Q: The target is bacterial dTDP-4-dehydrorhamnose reductase: MEEARPTAWITGAGGLIGSHLVRLAPRIAQPFKVVGLTRGMLELTDGAAVAKRFRRERPRLVLHCAALSRSPDCQREPQRARRLNVEVTRVLADLAADVPLVLFSTDLVFDGTKGDYVETDSIHPMSVYAETKAAAEEIVLRNPRHLVIRTSLNAGASPSGDRGMDEQLVNAWRAGTRMSLFVDELRCPIPAEATARAAWELALGNATGVFHVAGAEKLSRWQIGELLTGLHPEFRPLISSGSLKDYQGAPRSPDTSMNCAKAQAGISFPLPRFSDWIVAQRRS

The starting design is a 63-residue minibinder: MKVETYEKEFDGNDIESRKEALKELLQEMVAKSNPNGFIFEDAYDVSEEELEDGKEKLIVSHF

In silico complex, binder last:
């Protein structure tokens, strides 16, 4: 009798990165029977239900994408943010004591004063969201089998049509939103497909510890807006350049750009330049 | 630091109901935002809350 294929769990399979992990799995994760867990399939805050299903299914790899993923929601409901981002992670990490677990984290663990962050740079989260992700990283990293992937702004199609960075901008522009896009706030945007492929390759290659996985271009918010309105020129009149120097809202991290040389050495494809991805979107 | 929220019910079994609710909430956000206060992706979030009888609440929030 053939040996059963090992199970891999993907939490947050209905989200942006999770859906790309699921879509890529038949091509890239062939050894595994991949189970994409959505909110309707398993309530991750029900620790007893999670443990029961984990014991029944015995996953041999966990890709943990489920989170309360945006700063305004985390700020509005900080206890819920801690429950979803920290406690859920703790339960899964404890269950995965002898199983690799991948946590998806954020460049926002950095305060943005340095830029070009490497994995050994000190973190200094400045928001409830970032603090919960940093706490989750600490939990996950106590196990030497586990992997943390810090990523940046992810773009691309999501199942709900509103989770990709590009989808959120286009939805807001379609609603008539005018935007002042900062010339001095820098990120490394990345297509979610590339994040998902890098995550699969690193996990299947038994990578452990912290990896930065982000786009190959450091771009301002203004430059990102220029690229996206180049793809959607009807929205160009809705954007203008601005500066963090004039901003008086919630604290923002000026430059959370990341050096991804460690991840690049461990994967089979070049991390993409966002501008090249935009050109490719015009052809499709 | 204050978070602004906008809410609307939609039929959880009707994808067009959700799309219309989102459009209306973003239009409300635009109408109430000052022109220089809205910024890129970090300025808003979209979430859902389940209600009874297949109804859901769509929530848009921003700083």
């Amino acid at each position: 009798m053939e040996e059963a294929r090992p199970t891999a769990w993907i939490t947050g399979a209905g989200g942006l990165i999770g859906s790309h992990l699921v879509r890529l799995a038949p091509r890239i994760a062939q050894p595994f029977k991949v189970v994409g867990l959505t909110r309707g399939m398993l309530e991750l805050t029900d620790g007893a239900a999670v443990a029961k299903r984990f014991r029944r299914e015995r996953p041999r790899l966990v890709l943990h994408c489920a989170a309360l993923s945006r700063s305004p929601d985390c700020q509005r409901e900080p206890q819920r943010a801690r429950r979803l981002n920290v406690e859920v992670t703790r339960v899964l990490a404890d269950l995965a004591a002898d199983v690799p677990l991948v946590l998806f984290s954020t460049d926002l663990v950095f305060d943005g004063t340095k830029g070009d962050y490497v994995e050994t740079d000190s973190i200094h989260p400045m928001s409830v969201y970032a603090e919960t992700k940093a706490a989750a990283e600490e939990i996950v990293l106590r196990n030497p089998r586990h992997l943390v992937i810090r990523t940046s702004l992810n773009a691309g199609a999501s199942p709900s049509g509103d989770r990709g960075m590009d989808e959120q901008l286009v939805n807001a522009w379609r609603a008539g939103t005018r935007m002042s896009l900062f010339v001095d706030e820098l990120r490394c945007p990345i297509p979610a497909e590339a994040t998902a492929r890098a995550a699969w390759e690193l996990a299947l290659g038994n990578a452990t510890g912290v990896f930065h996985v982000a786009g190959a271009e450091k771009l301002s918010r203004w430059q990102i807006g220029e690229l996206l309105t180049g793809l959607h020129p009807e929205f160009r009149p809705l954007i203008s350049s601005g500066s963090l120097k004039d901003y008086q809202g919630a604290p923002r991290s000026p430059d959370t750009s990341m050096n991804c040389a460690k991840a690049q050495a461990g994967i089979s494809f070049p991390l993409p330049r966002f501008s090249d991805w935009i050109v490719a979107q015009r052809r499709s | 630091m204050k978070v602004e929220t906008y809410e609307k019910e939609f039929d959880g079994n009707d994808i067009e109901s959700r799309k219309e609710a989102l459009k209306e909430l973003l239009q409300e956000m635009v109408a109430k935002s000052n022109p220089n206060g809205f910024i890129f992706e970090d300025a808003y979030d979209v979430s859902e809350e389940e209600l009874e009888d297949g109804k859901e609440k769509l929530i848009v929030s921003h700083f």

What is the site like?

A: It spans target residues R70 to R76 and much of S160 to E185, with R221 and R252 nearby, mixing charged and nonpolar surface. Every structure and binding effect here is computed rather than measured.

Q: Do the binder edits F to N at position 40 and E to Q at 48 cost any binding?

A: No, predicted binding holds about level. Loop residue N40 gains a hydrogen bond to target E185, perhaps offsetting the salt bridge that position 48 loses with target R163. The parent sequence, meaning the best so far, stays.

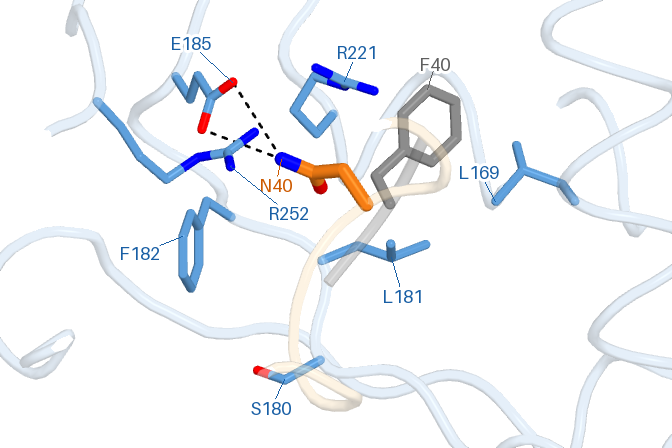
F to N at position 40 near target E185 and R221, with the old side chain gray, the new orange and target residues blue. Here and below, any dashes link polar atoms that lie close in one sampled model; a bond that most other predictions lack is treated as absent in the text.

Q: Would R to N at position 18, D to E at 45 and E to R at 48 strengthen the grip?

A: No, the predicted grip weakens, and no reliable pose emerges. The original residues form salt bridges with target D162, R70 and R163, respectively, so disturbed charge pairing may be responsible.

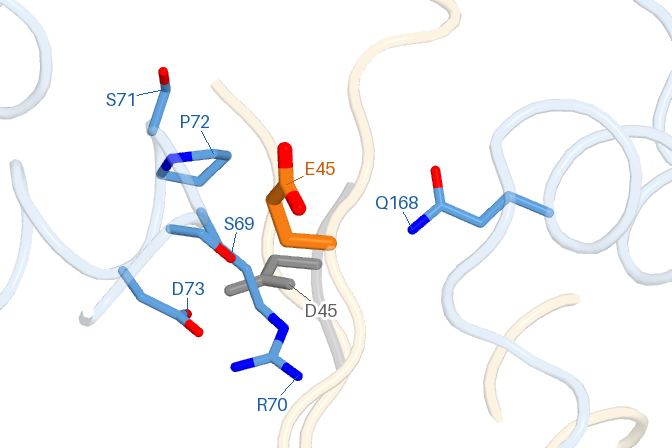
D to E at position 45, near target R70 and D73.

Q: What do Y to E at position 44 and F to L at 63 do to affinity?

A: They sharply reduce predicted affinity, leaving the pose uncertain. In the parent sequence, strand residue Y44 lies against target Q168 and A172, and terminal F63 against target S71, P72, Q75 and A250. Either ring could matter.

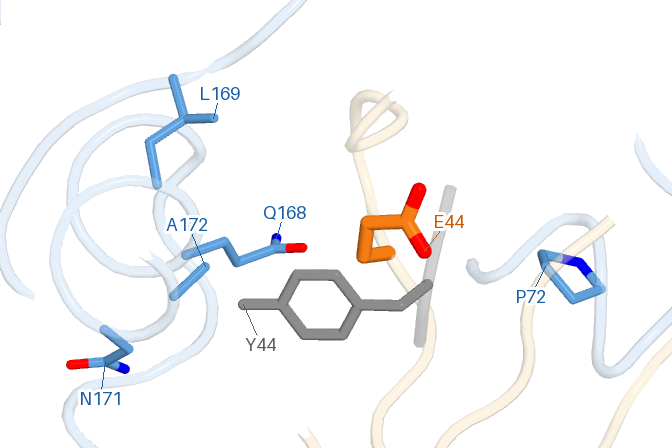
Y to E at position 44, near target Q168 and A172.

Q: Do F to I at position 38, V to L at 46 and S to Q at 61 cost anything?

A: Yes, predicted binding drops. Strand position 46 loses its backbone hydrogen bond to target R163, and position 61 switches its hydrogen bond from target D73 to R76. I38 adds contact with target S180, apparently without compensating.

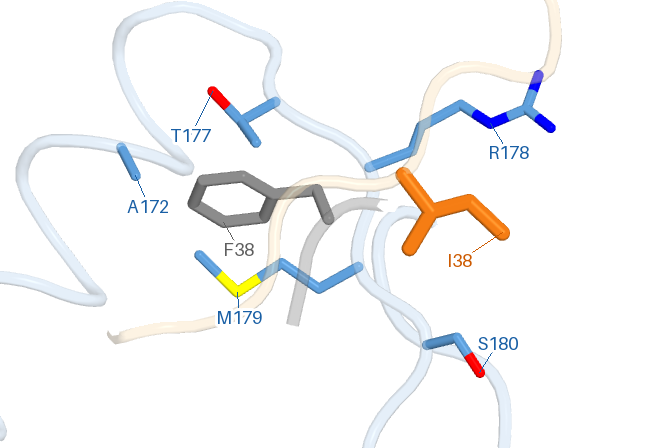
F to I at position 38, near target M179 and S180.

Q: Would Q to R at position 27, V to R at 30 and F to S at 40 tighten the grip?

A: Yes, modelled binding strengthens, and this mutant becomes the parent sequence. On the helix, R30 reaches target G176 as well as T177. However, R27 and S40 only graze the target, and binder D45 loses its salt bridge to target R70, so the contacts don't readily explain the gain.

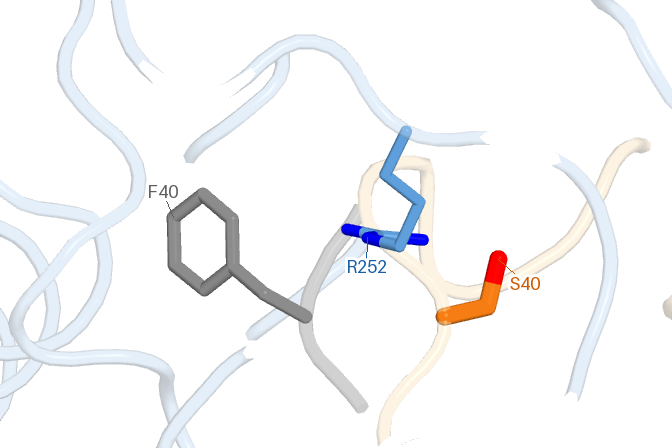
F to S at position 40 near target R252, with the old binder overlaid on the new pose.

Q: Is there a cost to E to W at position 50, S to V at 61 and F to N at 63?

A: Yes, a large predicted loss, with no dependable pose. Valine lacks the hydroxyl with which S61 bonds to target D73, and asparagine offers less packing surface than F63. E50 only brushes target R39, though a bulky replacement could also hurt.

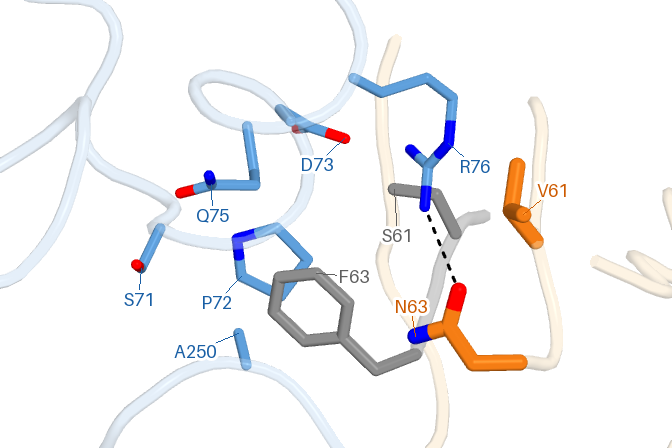
F to N at position 63 and S to V at 61, near target P72, D73 and Q75.

Q: How do E to F at position 41, D to S at 42 and S to A at 47 affect affinity?

A: They leave predicted affinity about the same, so the parent sequence stays. Loop position 41 trades salt bridges with target R187 and R221 for packing against a patch including M165, L169 and L181. S42 gains a hydrogen bond to target R221, while position 47 loses one to target D73. These exchanges may cancel.

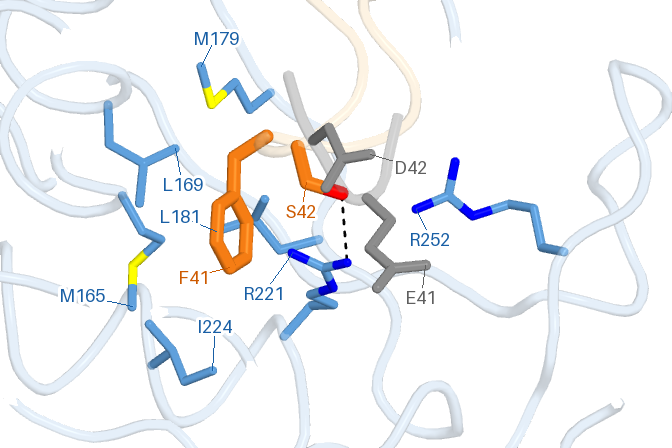
E to F at position 41 and D to S at 42 near target M165, L169 and R221, with the old binder overlaid on the new pose.

Q: Do N to D at position 36 and F to L at 38 sacrifice any binding?

A: No, predicted binding improves, and this mutant becomes the parent sequence. Where F38 only skims the target, L38 rests on target T177 and forms backbone-to-backbone hydrogen bonds with R178 and S180. The loop may fit the target's strand edge better. D36 makes little contact, but the two effects can't be separated.

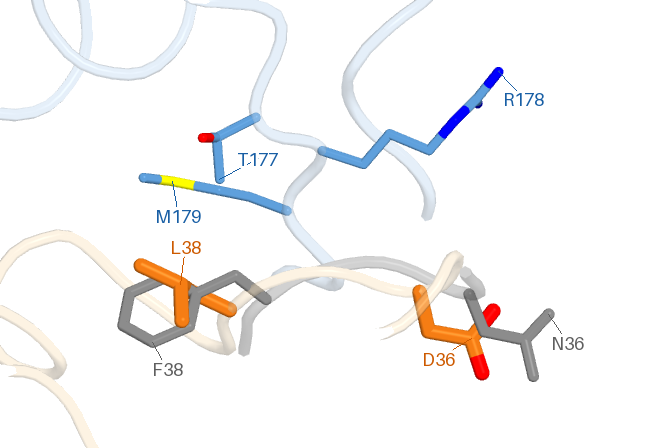
F to L at position 38 and N to D at 36, near target T177, R178 and M179.

Q: Would L to R at position 22, E to I at 41 and D to I at 45 strengthen binding?

A: No, the predicted grip is far weaker and the pose unresolved. Isoleucine cannot reproduce E41's salt bridge to target R221 or D45's hydrogen bond to the backbone of target D73. L22's packing against target D162 may also suffer.

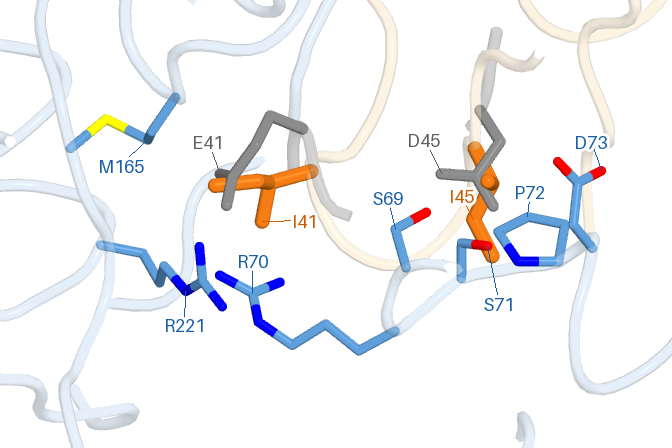
E to I at position 41 and D to I at 45 near target D73 and R221, with the mutant overlaid on the earlier pose.

Q: What happens to affinity with I to L at position 39, S to N at 40 and D to S at 42?

A: Predicted affinity falls steeply. Position 39 leaves target F182, Y247 and R252 and takes over L38's contacts with target T177 and R178, suggesting the loop slips. N40 and S42 hydrogen-bond to target R252, but D42's salt bridges to target R221 and R252 vanish.

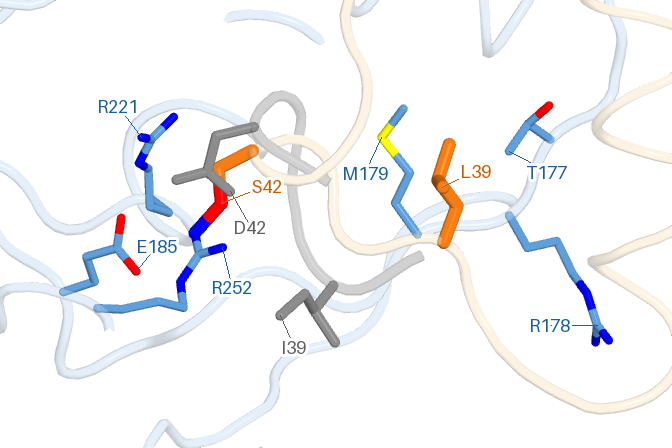
I to L at position 39 and D to S at 42 near target T177, R221 and R252, with the old binder overlaid on the new pose.

Q: Do V to S at position 3, G to Y at 37 and Y to Q at 44 cost anything?

A: Yes, much predicted binding is lost, and the pose is uncertain. V3 nestles against target P72, Q75 and R76, and Y44 against target Q168 and A172. Smaller polar replacements probably pack less well, and losing glycine may restrict the loop.

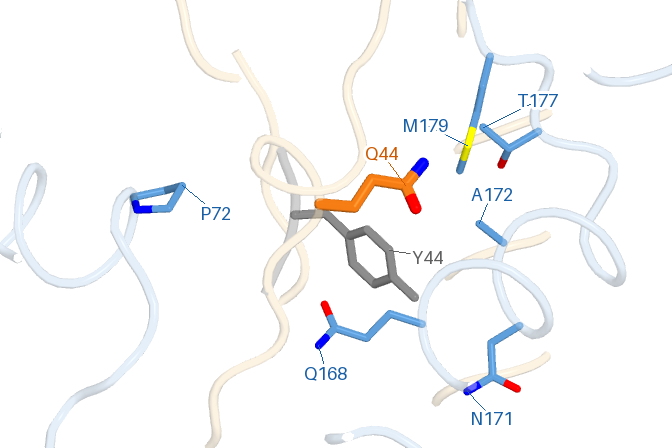
Y to Q at position 44, near target Q168, N171 and A172.

Q: Would P to S at position 35 and F to R at 63 improve the grip?

A: No, the modelled grip weakens greatly, with no trustworthy pose. P35 hardly meets the target, though it may shape the loop. Arginine at 63 puts a flexible, charged chain where a ring covered target P72, plausibly a poor match.

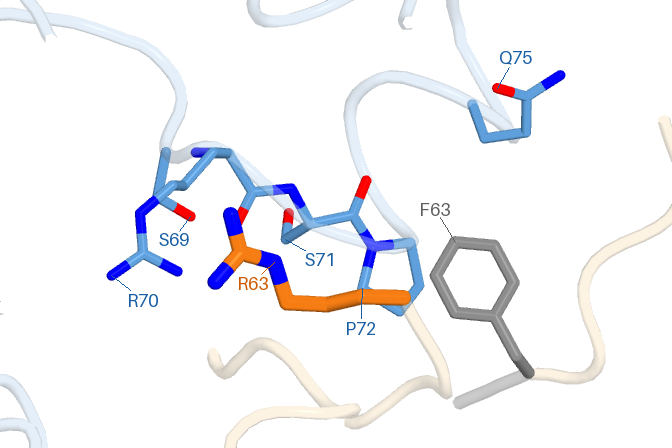
F to R at position 63 near target S71, P72 and Q75, with the mutant overlaid on the earlier pose.

Q: What do R to Y at position 30 and A to Q at 43 do to affinity?

A: They greatly reduce predicted affinity. Y30 keeps target G176 and T177 but loses A175, and Q43 makes only glancing contact. Binder E41 loses its backbone hydrogen bond to target Q168, and binder E48 its salt bridge to target R39, so the harm may be indirect.

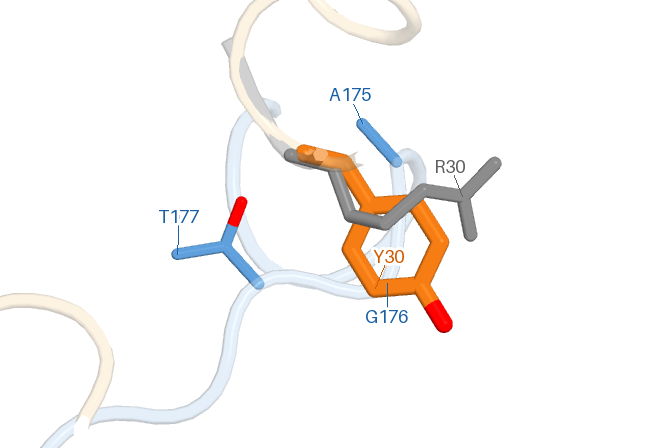
R to Y at position 30, near target A175, G176 and T177.

Q: Is any binding lost with A to I at position 43 and I to V at 59?

A: Yes, predicted binding declines. I43 gains packing against target M179, but binder E41 and S61 lose hydrogen bonds to target Q168 and R76, respectively. Extra bulk may displace the loop. Position 59 barely reaches the target either way.

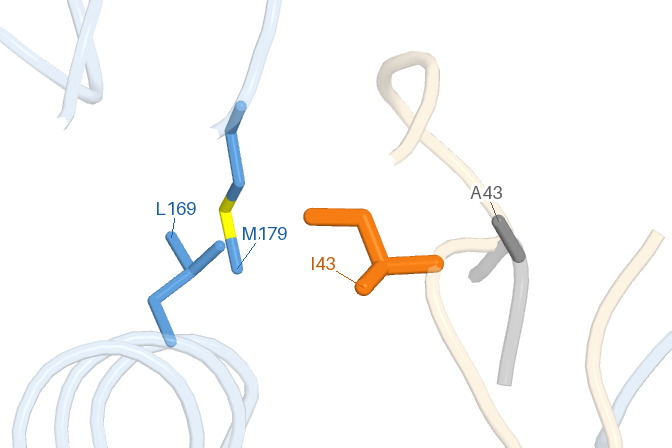
A to I at position 43, near target L169 and M179.

Q: Would R to Y at position 30, Y to Q at 44 and E to Q at 48 strengthen the grip?

A: No, predicted binding is far weaker, with no reliable pose. This mutant removes Y44's ring, R30's side chain beside target A175, and the charge that pairs E48 with target R39. Any could contribute.

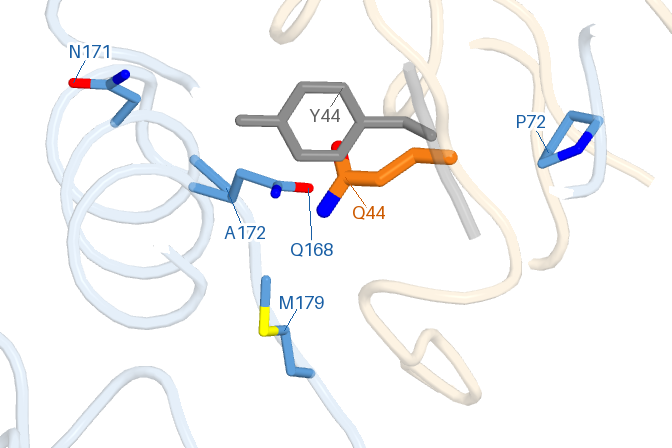
Y to Q at position 44, near target P72, Q168 and A172.

Q: Which design is best overall?

A: The one carrying R27, R30, D36, L38 and S40, predicted to bind far better than the start, with a confidently modelled interface: MKVETYEKEFDGNDIESRKEALKELLREMRAKSNPDGLISEDAYDVSEEELEDGKEKLIVSHF

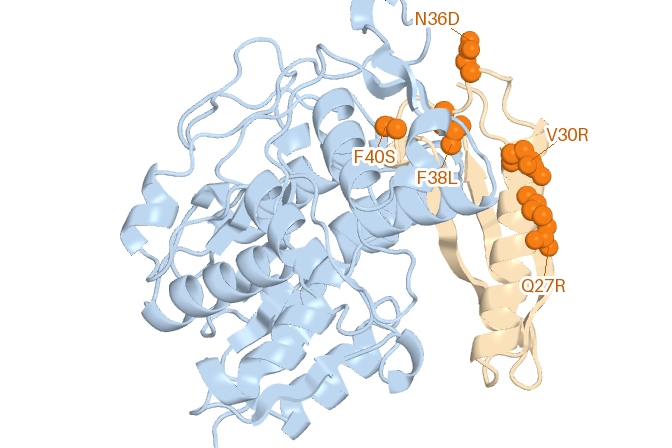
The final complex, with the target pale blue, the binder pale orange and side chains that differ from the start as orange spheres.

Q: What does this target want from a binder?

A: Edits come in groups, so individual roles are inferred. The predictions favor aromatic rings at binder positions 44 and 63, arginine at 30, and a loop where L38 pairs its backbone with the target, I39 supplies nonpolar packing and S40 offers a small polar side chain. Acidic E41 and D42 suit the target's arginines, although a mutant with F41 and S42 holds level. D45 and S61 provide hydrogen bonds around target D73.

The predictions disfavor mutants that replace either ring, enlarge A43 or shift the loop along the target's strand edge.